The target was a flavodoxin domain-containing protein from Bdellovibrionales, and the sequence used here may represent one domain of it. The site lay along an exposed strand and its neighbouring helix and loops, offering aromatic and aliphatic side chains, several carboxylates and accessible backbone.

Target sequence: MADILIVYRTKNGQTEKIANDIANHFQRMGHWTDLYNSEQSVLISKGEYDAIIVGGPVYLGSFPRTLRRWVRRNHEALKSVPTAFFSVCLGVLQKDPKVQAEERKIVQDFFATTKWVPQQWTIFPGALLYSQYNWLTKIIMKRIARKAGAPTDFSKDYEYTNWQEVRHFSETFGQRLETKSHSPHLN

The starting point was a 66-residue minibinder: MIIINARTPAEALAKLGIDPDDPDVEIIELPPIDPDLRSYRAATKEGVYRLRLYKDGTVEVRYAPR

Predicted starting complex, target first:
Amino acid sequence: MADILIVYRTKNGQTEKIANDIANHFQRMGHWTDLYNSEQSVLISKGEYDAIIVGGPVYLGSFPRTLRRWVRRNHEALKSVPTAFFSVCLGVLQKDPKVQAEERKIVQDFFATTKWVPQQWTIFPGALLYSQYNWLTKIIMKRIARKAGAPTDFSKDYEYTNWQEVRHFSETFGQRLETKSHSPHLN
Amino acid sequence: MIIINARTPAEALAKLGIDPDDPDVEIIELPPIDPDLRSYRAATKEGVYRLRLYKDGTVEVRYAPR
């Protein structure tokens, strides 16, 4: 049993949905799992959690400023425990190697600018949740969707997240935690 | 882990011996992991309390010293 923190920022709710799925995975395994929205400026104490997962959406080529600020402020906590990161974006739906490399670079630039590198990270496809967008967001997302070859029918919501990939991410991180707790006692 | 009975985070903290009106106590609500509970983090000078308040009045408590 471990105390796990999942820190996220969400624009349209899909990142929050993924964070909840990850949290529920670890809850079902018997861990104490907390969710934290990085819009709140809170300093996590060293030793408060045994592991930290950070996630956020890519919006207009970058991660939200509040997520970046939280990571920079919480270096001591993040460096003291096993950590993971997940990015959520629509751009990864484009199979063009140049687009795939760009999406990875956005994440690696986030690590460079926050001076924090997790033990594992991934990029999840997101969703087009037109029903939750205001009119300005609909215009912006429709343009993005057309460039990506995704649907533009405002009457529908489209989810591209592969939940098996999310589960695999959680399982891989969970195994890392188990390996540390199973250290042999040759002392 | 401690289990107590309380209906609010302030009541829970009071039962743990923490004055919820102390200006050095910072209480925030966290997104819940389950719709049937509410989660709070209360930072004090000595440490941090993490609380899960269930609808039946059960509160699960975690404490980490600073």

All structures and effects on binding were computed with a model, and none was measured. Each mutant was compared with its parent, the best design up to that point.

At the start, binder Ile28 and the loop residues Leu30, Pro31 and Ile33 lay against the target around its Asp34, Leu35 and Tyr36. The binder's sheet presented Arg41, Arg50, Arg52 and Arg62 to an acidic patch formed by target Asp3, Asp34 and Glu48, beside the ring of target Trp32.

The first mutant carried Leu30→Ile, at a binder loop position that rested on target Asp34 and Tyr36. It was predicted to bind more weakly. Isoleucine reached the same partners, but binder Pro31 lost touch with target Leu35 and Tyr36, and binder Ile33 also left Leu35. Moving the branch closer to the backbone probably disturbed the seating of the loop.

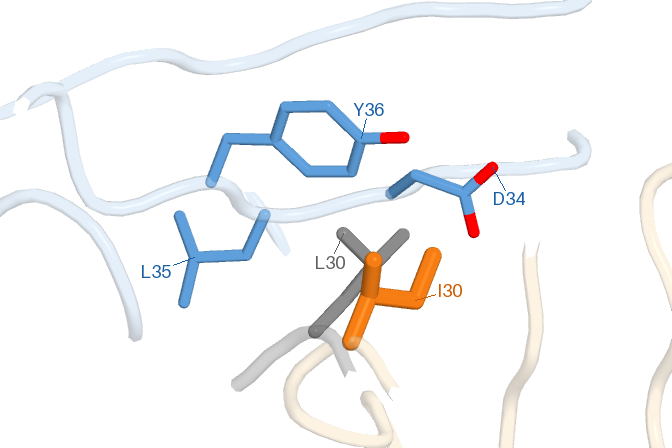
Binder Leu30→Ile beside target Asp34, Leu35 and Tyr36, with the old side chain in gray, the new one in orange and target residues in blue. Dashes in these pictures mark polar contacts in a single prediction; the description keeps to bonds found in a majority of the models.

Arg62→Met changed a residue in the binder's fifth strand that formed a salt bridge with target Asp3 and lay against target Trp32. The modelled interface deteriorated. Methionine kept the contact with the indole ring, and binder Arg50 now touched it too, but the salt bridge was gone. A long nonpolar chain apparently replaced only part of what arginine supplied.

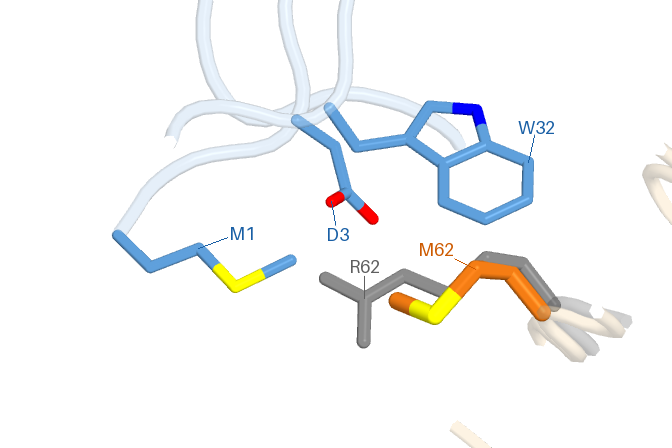
Binder Arg62→Met near target Met1, Asp3 and Trp32.

In the second strand, binder Glu29 only grazed target Gln40. With the swap Glu29→Tyr, predicted binding was essentially unchanged, and the parent was retained. The tyrosine found no lasting partner, which suggested that this side chain lay outside the working surface. A salt bridge between binder Arg52 and target Asp34 disappeared without evident cost.

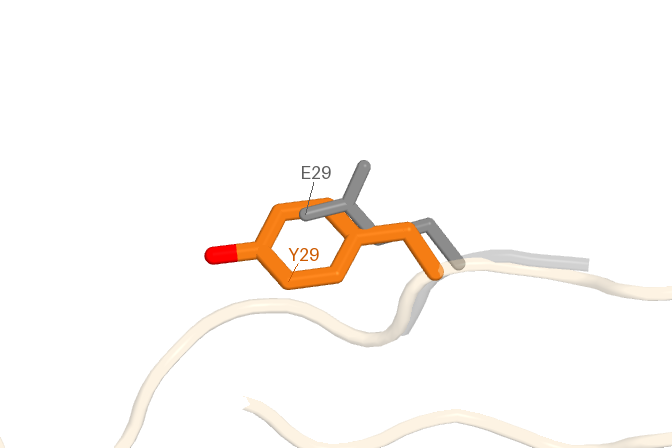
Binder Glu29→Tyr, with no target residue close enough to be drawn.

The swap Pro31→Thr altered the binder loop where it sat against target Tyr8, Leu35 and Tyr36. This mutant was predicted to bind more tightly and became the parent. Threonine stayed against Tyr8 and Leu35, hydrogen-bonded to Tyr8 and made a backbone-to-backbone hydrogen bond with Leu35. Nearby, the backbone of binder Pro32 bonded to target Asn20, and binder Ile33 added contacts with target Asn24 and Asp34, although the Arg52 salt bridge to the latter was lost. Proline has no amide hydrogen to donate, so replacing it probably let the loop pair with the target strand, while the small hydroxyl-bearing side chain suited Tyr8.

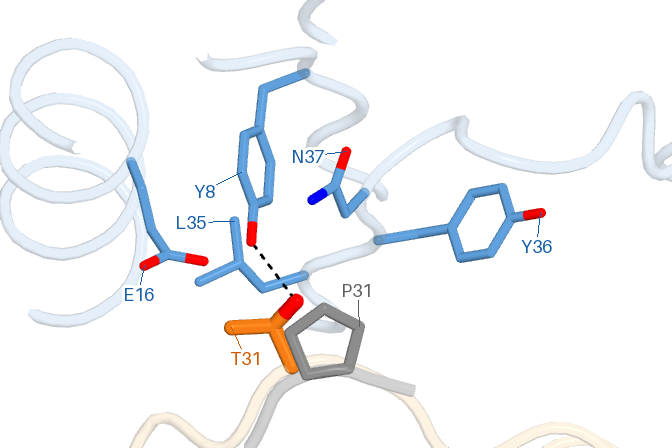
Binder Pro31→Thr among target Tyr8, Glu16, Leu35, Tyr36 and Asn37.

Thr31→Tyr then put a large ring in place of the threonine that engaged target Tyr8 and Leu35. Predicted binding was reduced. The backbone bond to Leu35 survived, but the ring lay against target Glu16, Asn20 and Leu35, without touching Tyr8, and binder Pro32 lost its bond to Asn20. The hydroxyl of tyrosine was presumably too far from the backbone to do the job of threonine's.

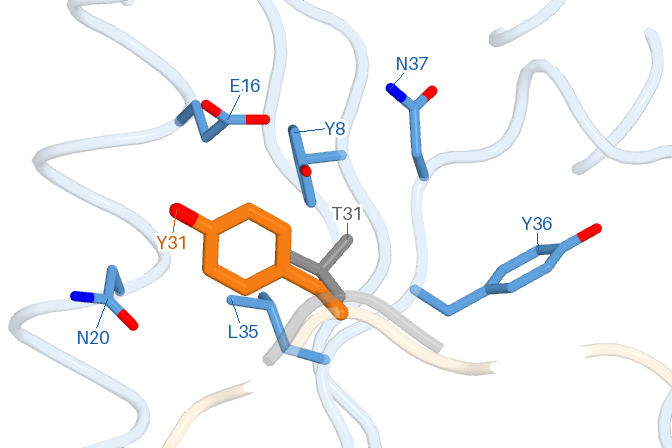
Binder Thr31→Tyr with target Tyr8, Glu16, Asn20, Leu35, Tyr36 and Asn37.

Another mutant combined Thr31→Val with Pro32→Tyr, replacing both the binder's partner for target Tyr8 and the residue whose backbone bonded to target Asn20. The modelled interface deteriorated sharply. Valine kept its packing and backbone bond with target Leu35 but lost Tyr8, and the new tyrosine made no stable contact. Binder Leu30 and Ile33 also gave up some packing. Valine resembles threonine without the hydroxyl, so the missing hydrogen bond was a plausible cause, but the effects of the two swaps could not be separated.

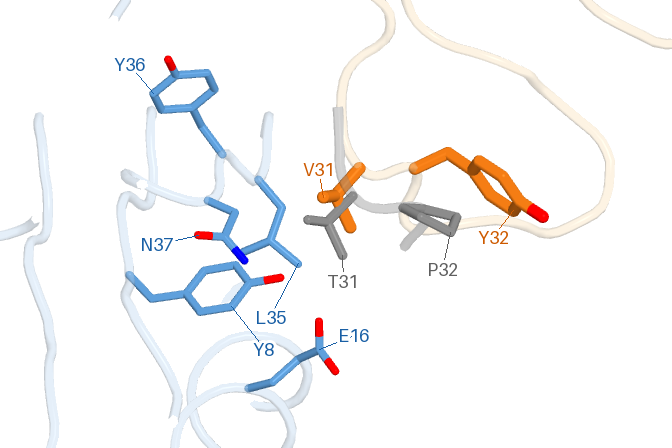
Binder Thr31→Val and Pro32→Tyr, with target Tyr8, Glu16, Leu35, Tyr36 and Asn37.

With Thr31→Phe, the threonine lying against target Tyr8 and Leu35 was exchanged for a nonpolar ring. The result was weaker predicted binding. Like tyrosine, phenylalanine kept the backbone bond to Leu35 and settled against target Glu16 and Asn20, while the Tyr8 contacts and the bond from binder Pro32 to Asn20 vanished. The agreement between the two rings suggested that bulk here displaced useful polar interactions.

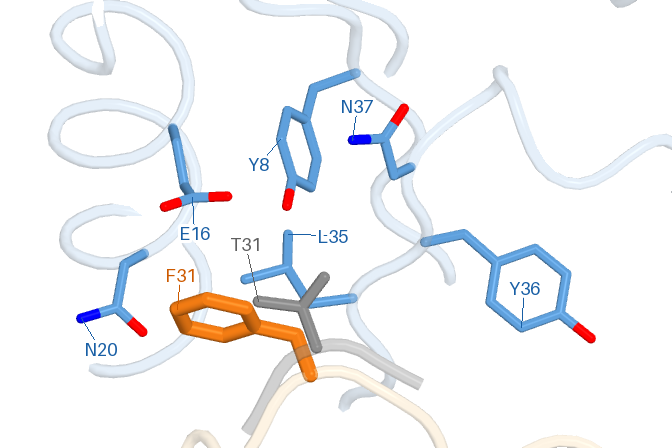
Binder Thr31→Phe with target Tyr8, Glu16, Asn20, Leu35, Tyr36 and Asn37.

Leu30→Met and Arg41→Asp were made together. The leucine had rested on target Asp34 and Tyr36, while the arginine, in the binder's third strand, had formed a salt bridge with target Glu48 and a hydrogen bond to the backbone of target Leu43. Predicted binding fell steeply. Methionine preserved the leucine's contacts, whereas aspartate lost those of arginine and brought negative charge close to target Asp34 and Glu48. Repulsion was the likelier explanation, though a contribution from methionine could not be excluded.

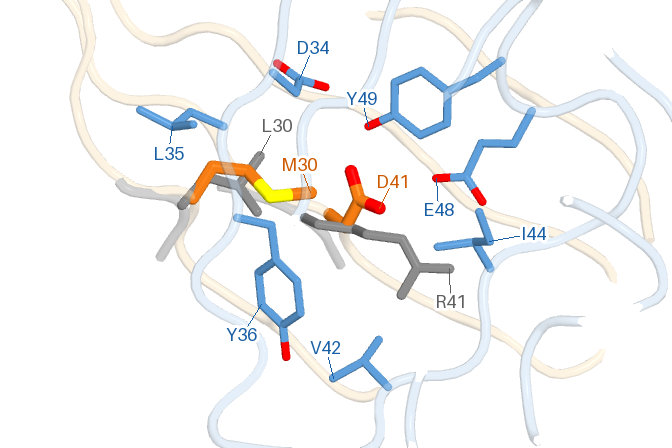
Binder Arg41→Asp and Leu30→Met, with target Asp34, Leu35, Tyr36, Val42, Ile44, Glu48 and Tyr49.

Binder Ile33 fitted between the target's helix and strand, touching its Ala23, Asn24, Thr33, Asp34 and Leu35. Shortening it by the swap Ile33→Val gave a mutant that was predicted to bind more weakly. Valine touched only target Gln27 and Leu35, and the neighbouring backbone bond to target Asn20 was lost. The extra carbon of isoleucine seemed necessary to fill this groove and hold the loop in place.

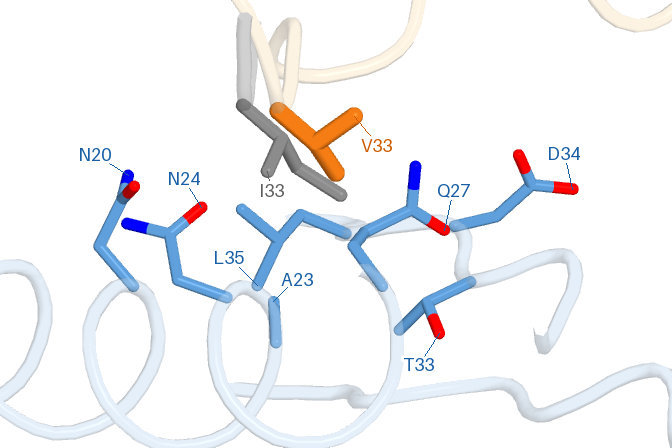
Binder Ile33→Val with target Asn20, Ala23, Asn24, Gln27, Thr33, Asp34 and Leu35.

Pro32→Arg was paired with Leu53→Ile. The binder's proline had met target Asn20 through its backbone, and the leucine, in the fourth strand, had no regular contact with the target. The modelled interface improved, and both swaps were carried forward. Arginine kept the same backbone bond, and isoleucine remained clear of the target, so the contacts did not explain the gain. Altered charge, loop flexibility or packing within the binder could have contributed, and neither swap could be credited alone.

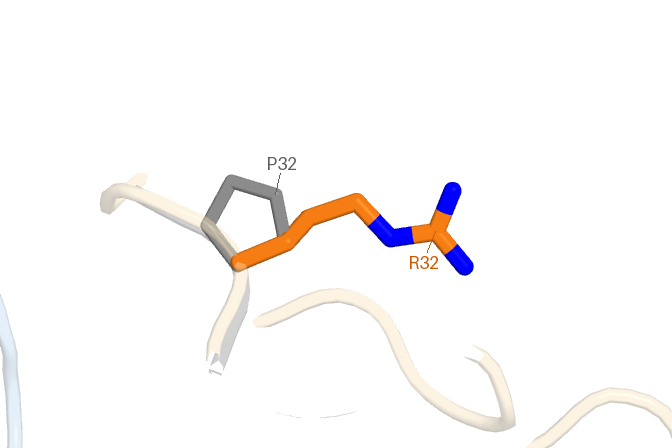
Binder Pro32→Arg, with no target residue near enough to be shown.

Ile2→Lys affected the binder's first strand, at a residue with no persistent target contact. Predicted binding was improved, and this mutant took over as parent. Lysine made no such contact either, leaving the result without a direct structural explanation. Added positive charge might have complemented the acidic site from a distance, or a polar residue might have suited the binder's own surface.

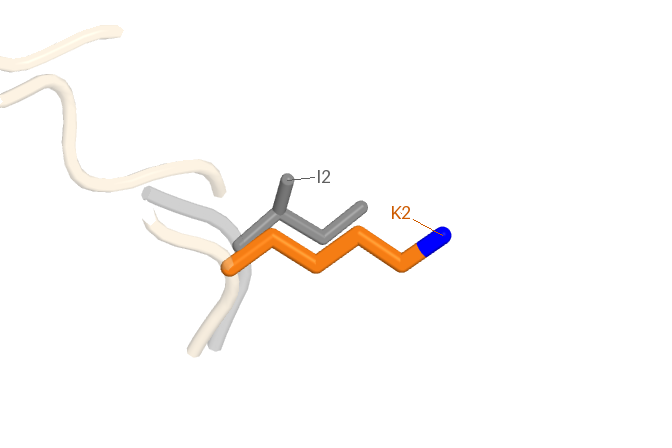
Binder Ile2→Lys, with no target residue within drawing range.

The swap Arg41→Pro removed the binder side chain that bridged to target Glu48 and bonded to the backbone of target Leu43. This mutant was predicted to bind far more weakly. Proline made no lasting contact with the target. Since it carried no charge, the result suggested that losing arginine could be costly even without the repulsion introduced by aspartate, although proline may also have distorted the strand.

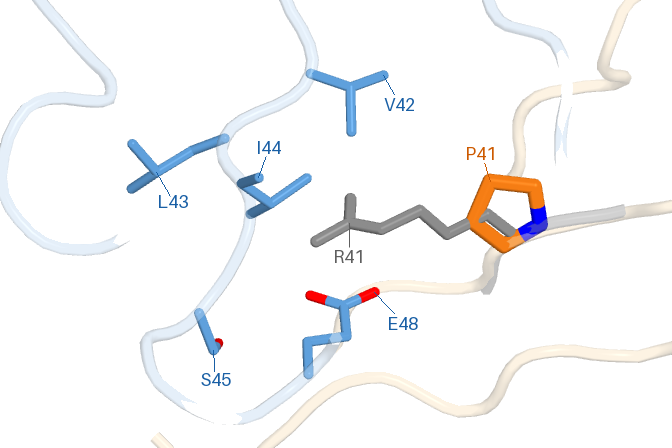
Binder Arg41→Pro facing target Val42, Leu43, Ile44, Ser45 and Glu48.

Arg32→Glu reversed the charge at the binder loop position whose backbone bonded to target Asn20. A large drop in predicted binding followed. Glutamate merely brushed target Gln27, and the Asn20 bond was absent. Binder Thr31 no longer packed against target Tyr8, while binder Ile33 exchanged target Gln27 and Thr33 for Asn20. Both proline and arginine had supported the backbone bond, so a negative charge near an acidic surface may have shifted the whole loop.

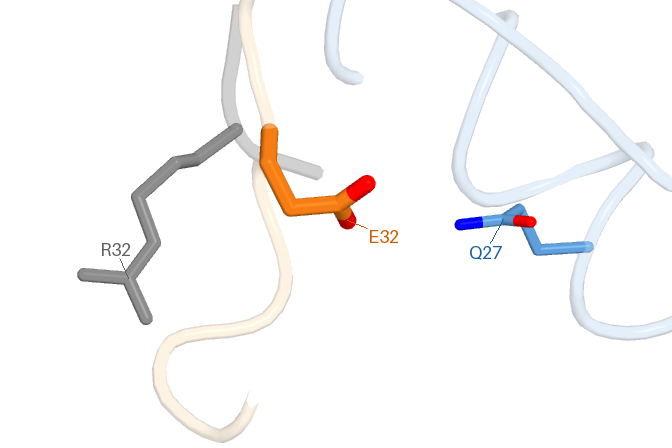
Binder Arg32→Glu near target Gln27.

In the parent, binder Ile33 now touched target Ala23, Asn24, Gln27, Thr33, Asp34 and Leu35. When Ile33→Asn made this position polar, the modelled interface deteriorated. Asparagine retained only Leu35, and hydrogen bonds from binder Arg32 to target Asn20 and from binder Arg52 to target Gln27 were lost. As with valine, a side chain that filled the groove less well appeared to loosen its neighbours too.

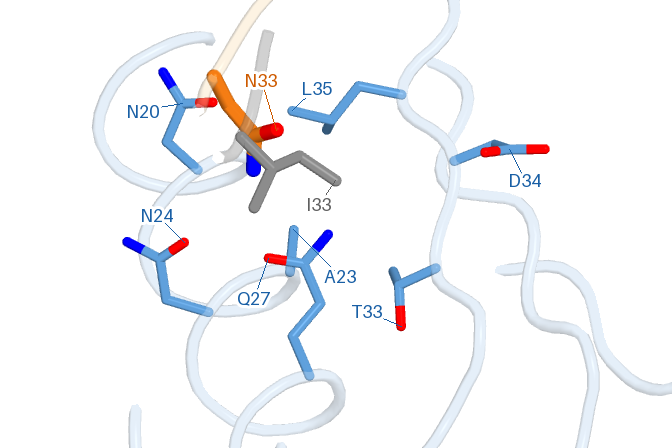
Binder Ile33→Asn with target Asn20, Ala23, Asn24, Gln27, Thr33, Asp34 and Leu35.

Leu30→Ile was tried again, this time with Glu60→Arg. The leucine had lain on target Asp34 and Tyr36, and the glutamate, in the binder's fifth strand, on target Trp32. Predicted binding was greatly reduced. Arginine still touched Trp32, but isoleucine lost Tyr36, binder Thr31 lost Tyr8, and the backbone bond from binder Arg32 to target Asn20 disappeared. Binder Arg52 regained its salt bridge to Asp34, which did not compensate. The loop disturbance recalled the earlier isoleucine mutant, though Arg60, among several other arginines, may have added to the penalty.

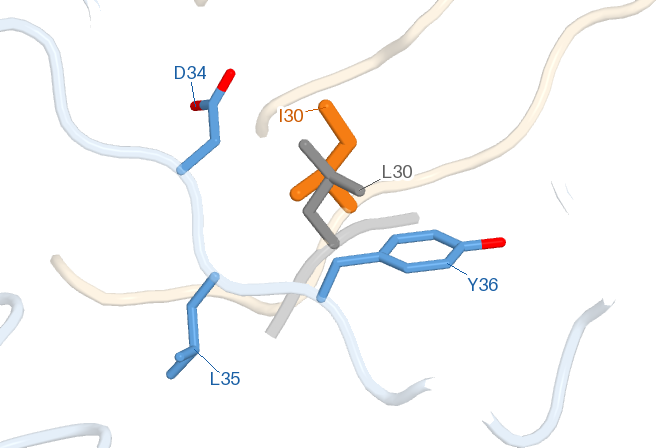
Binder Leu30→Ile beside target Asp34, Leu35 and Tyr36.

Tyr40→Phe removed a hydroxyl from a residue in the binder's third strand that did not regularly touch the target. The modelled interface was about as good as before, and the parent stood. Phenylalanine also stayed out of contact, consistent with the hydroxyl having little role in recognition.

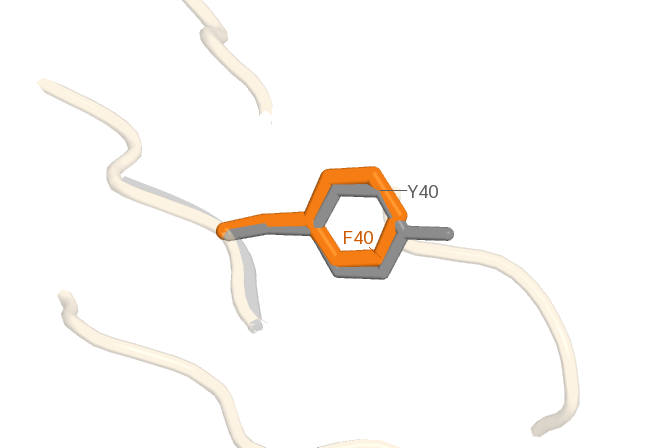
Binder Tyr40→Phe, with no target residue close enough to appear.

The best design therefore carried Ile2→Lys, Pro31→Thr, Pro32→Arg and Leu53→Ile. It was predicted to bind far more tightly than the starting design, and its interface was modelled with confidence.

Final sequence: MKIINARTPAEALAKLGIDPDDPDVEIIELTRIDPDLRSYRAATKEGVYRLRIYKDGTVEVRYAPR

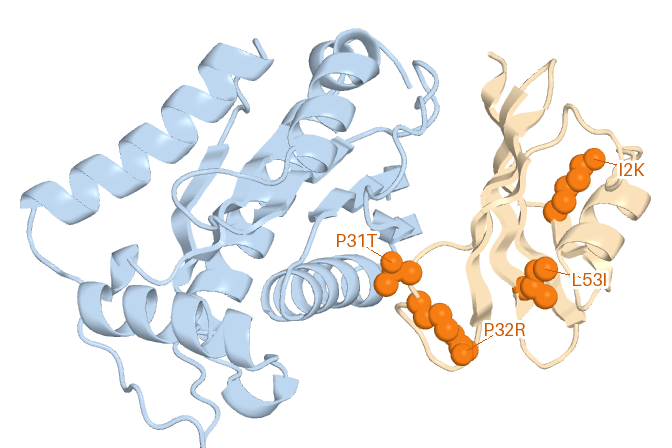
The final complex, with the target in pale blue, the binder in pale orange and the side chains that differ from the start as orange spheres.

Taken together, the predictions favored a binder loop fitted closely to the target's exposed strand. They preferred leucine at binder position 30, over target Asp34 and Tyr36, and threonine at 31, able to bond to both Tyr8 and the backbone of Leu35. Position 32 did well with arginine and its backbone bonded to target Asn20, while position 33 called for isoleucine to fill the groove between helix and strand. On the binder's sheet, they favored Arg41 facing target Glu48 and Arg62 facing target Asp3 and Trp32. Binder Ile28, Arg50 and Arg52 also carried the modelled interface but were never varied. Away from the site, Lys2 was preferred for reasons the contacts did not reveal. The predictions argued against acidic residues at binder positions 32 and 41, proline at 31 or 41, aromatic rings at 31, isoleucine at 30, an uncharged replacement at 62, and a smaller or polar side chain at 33.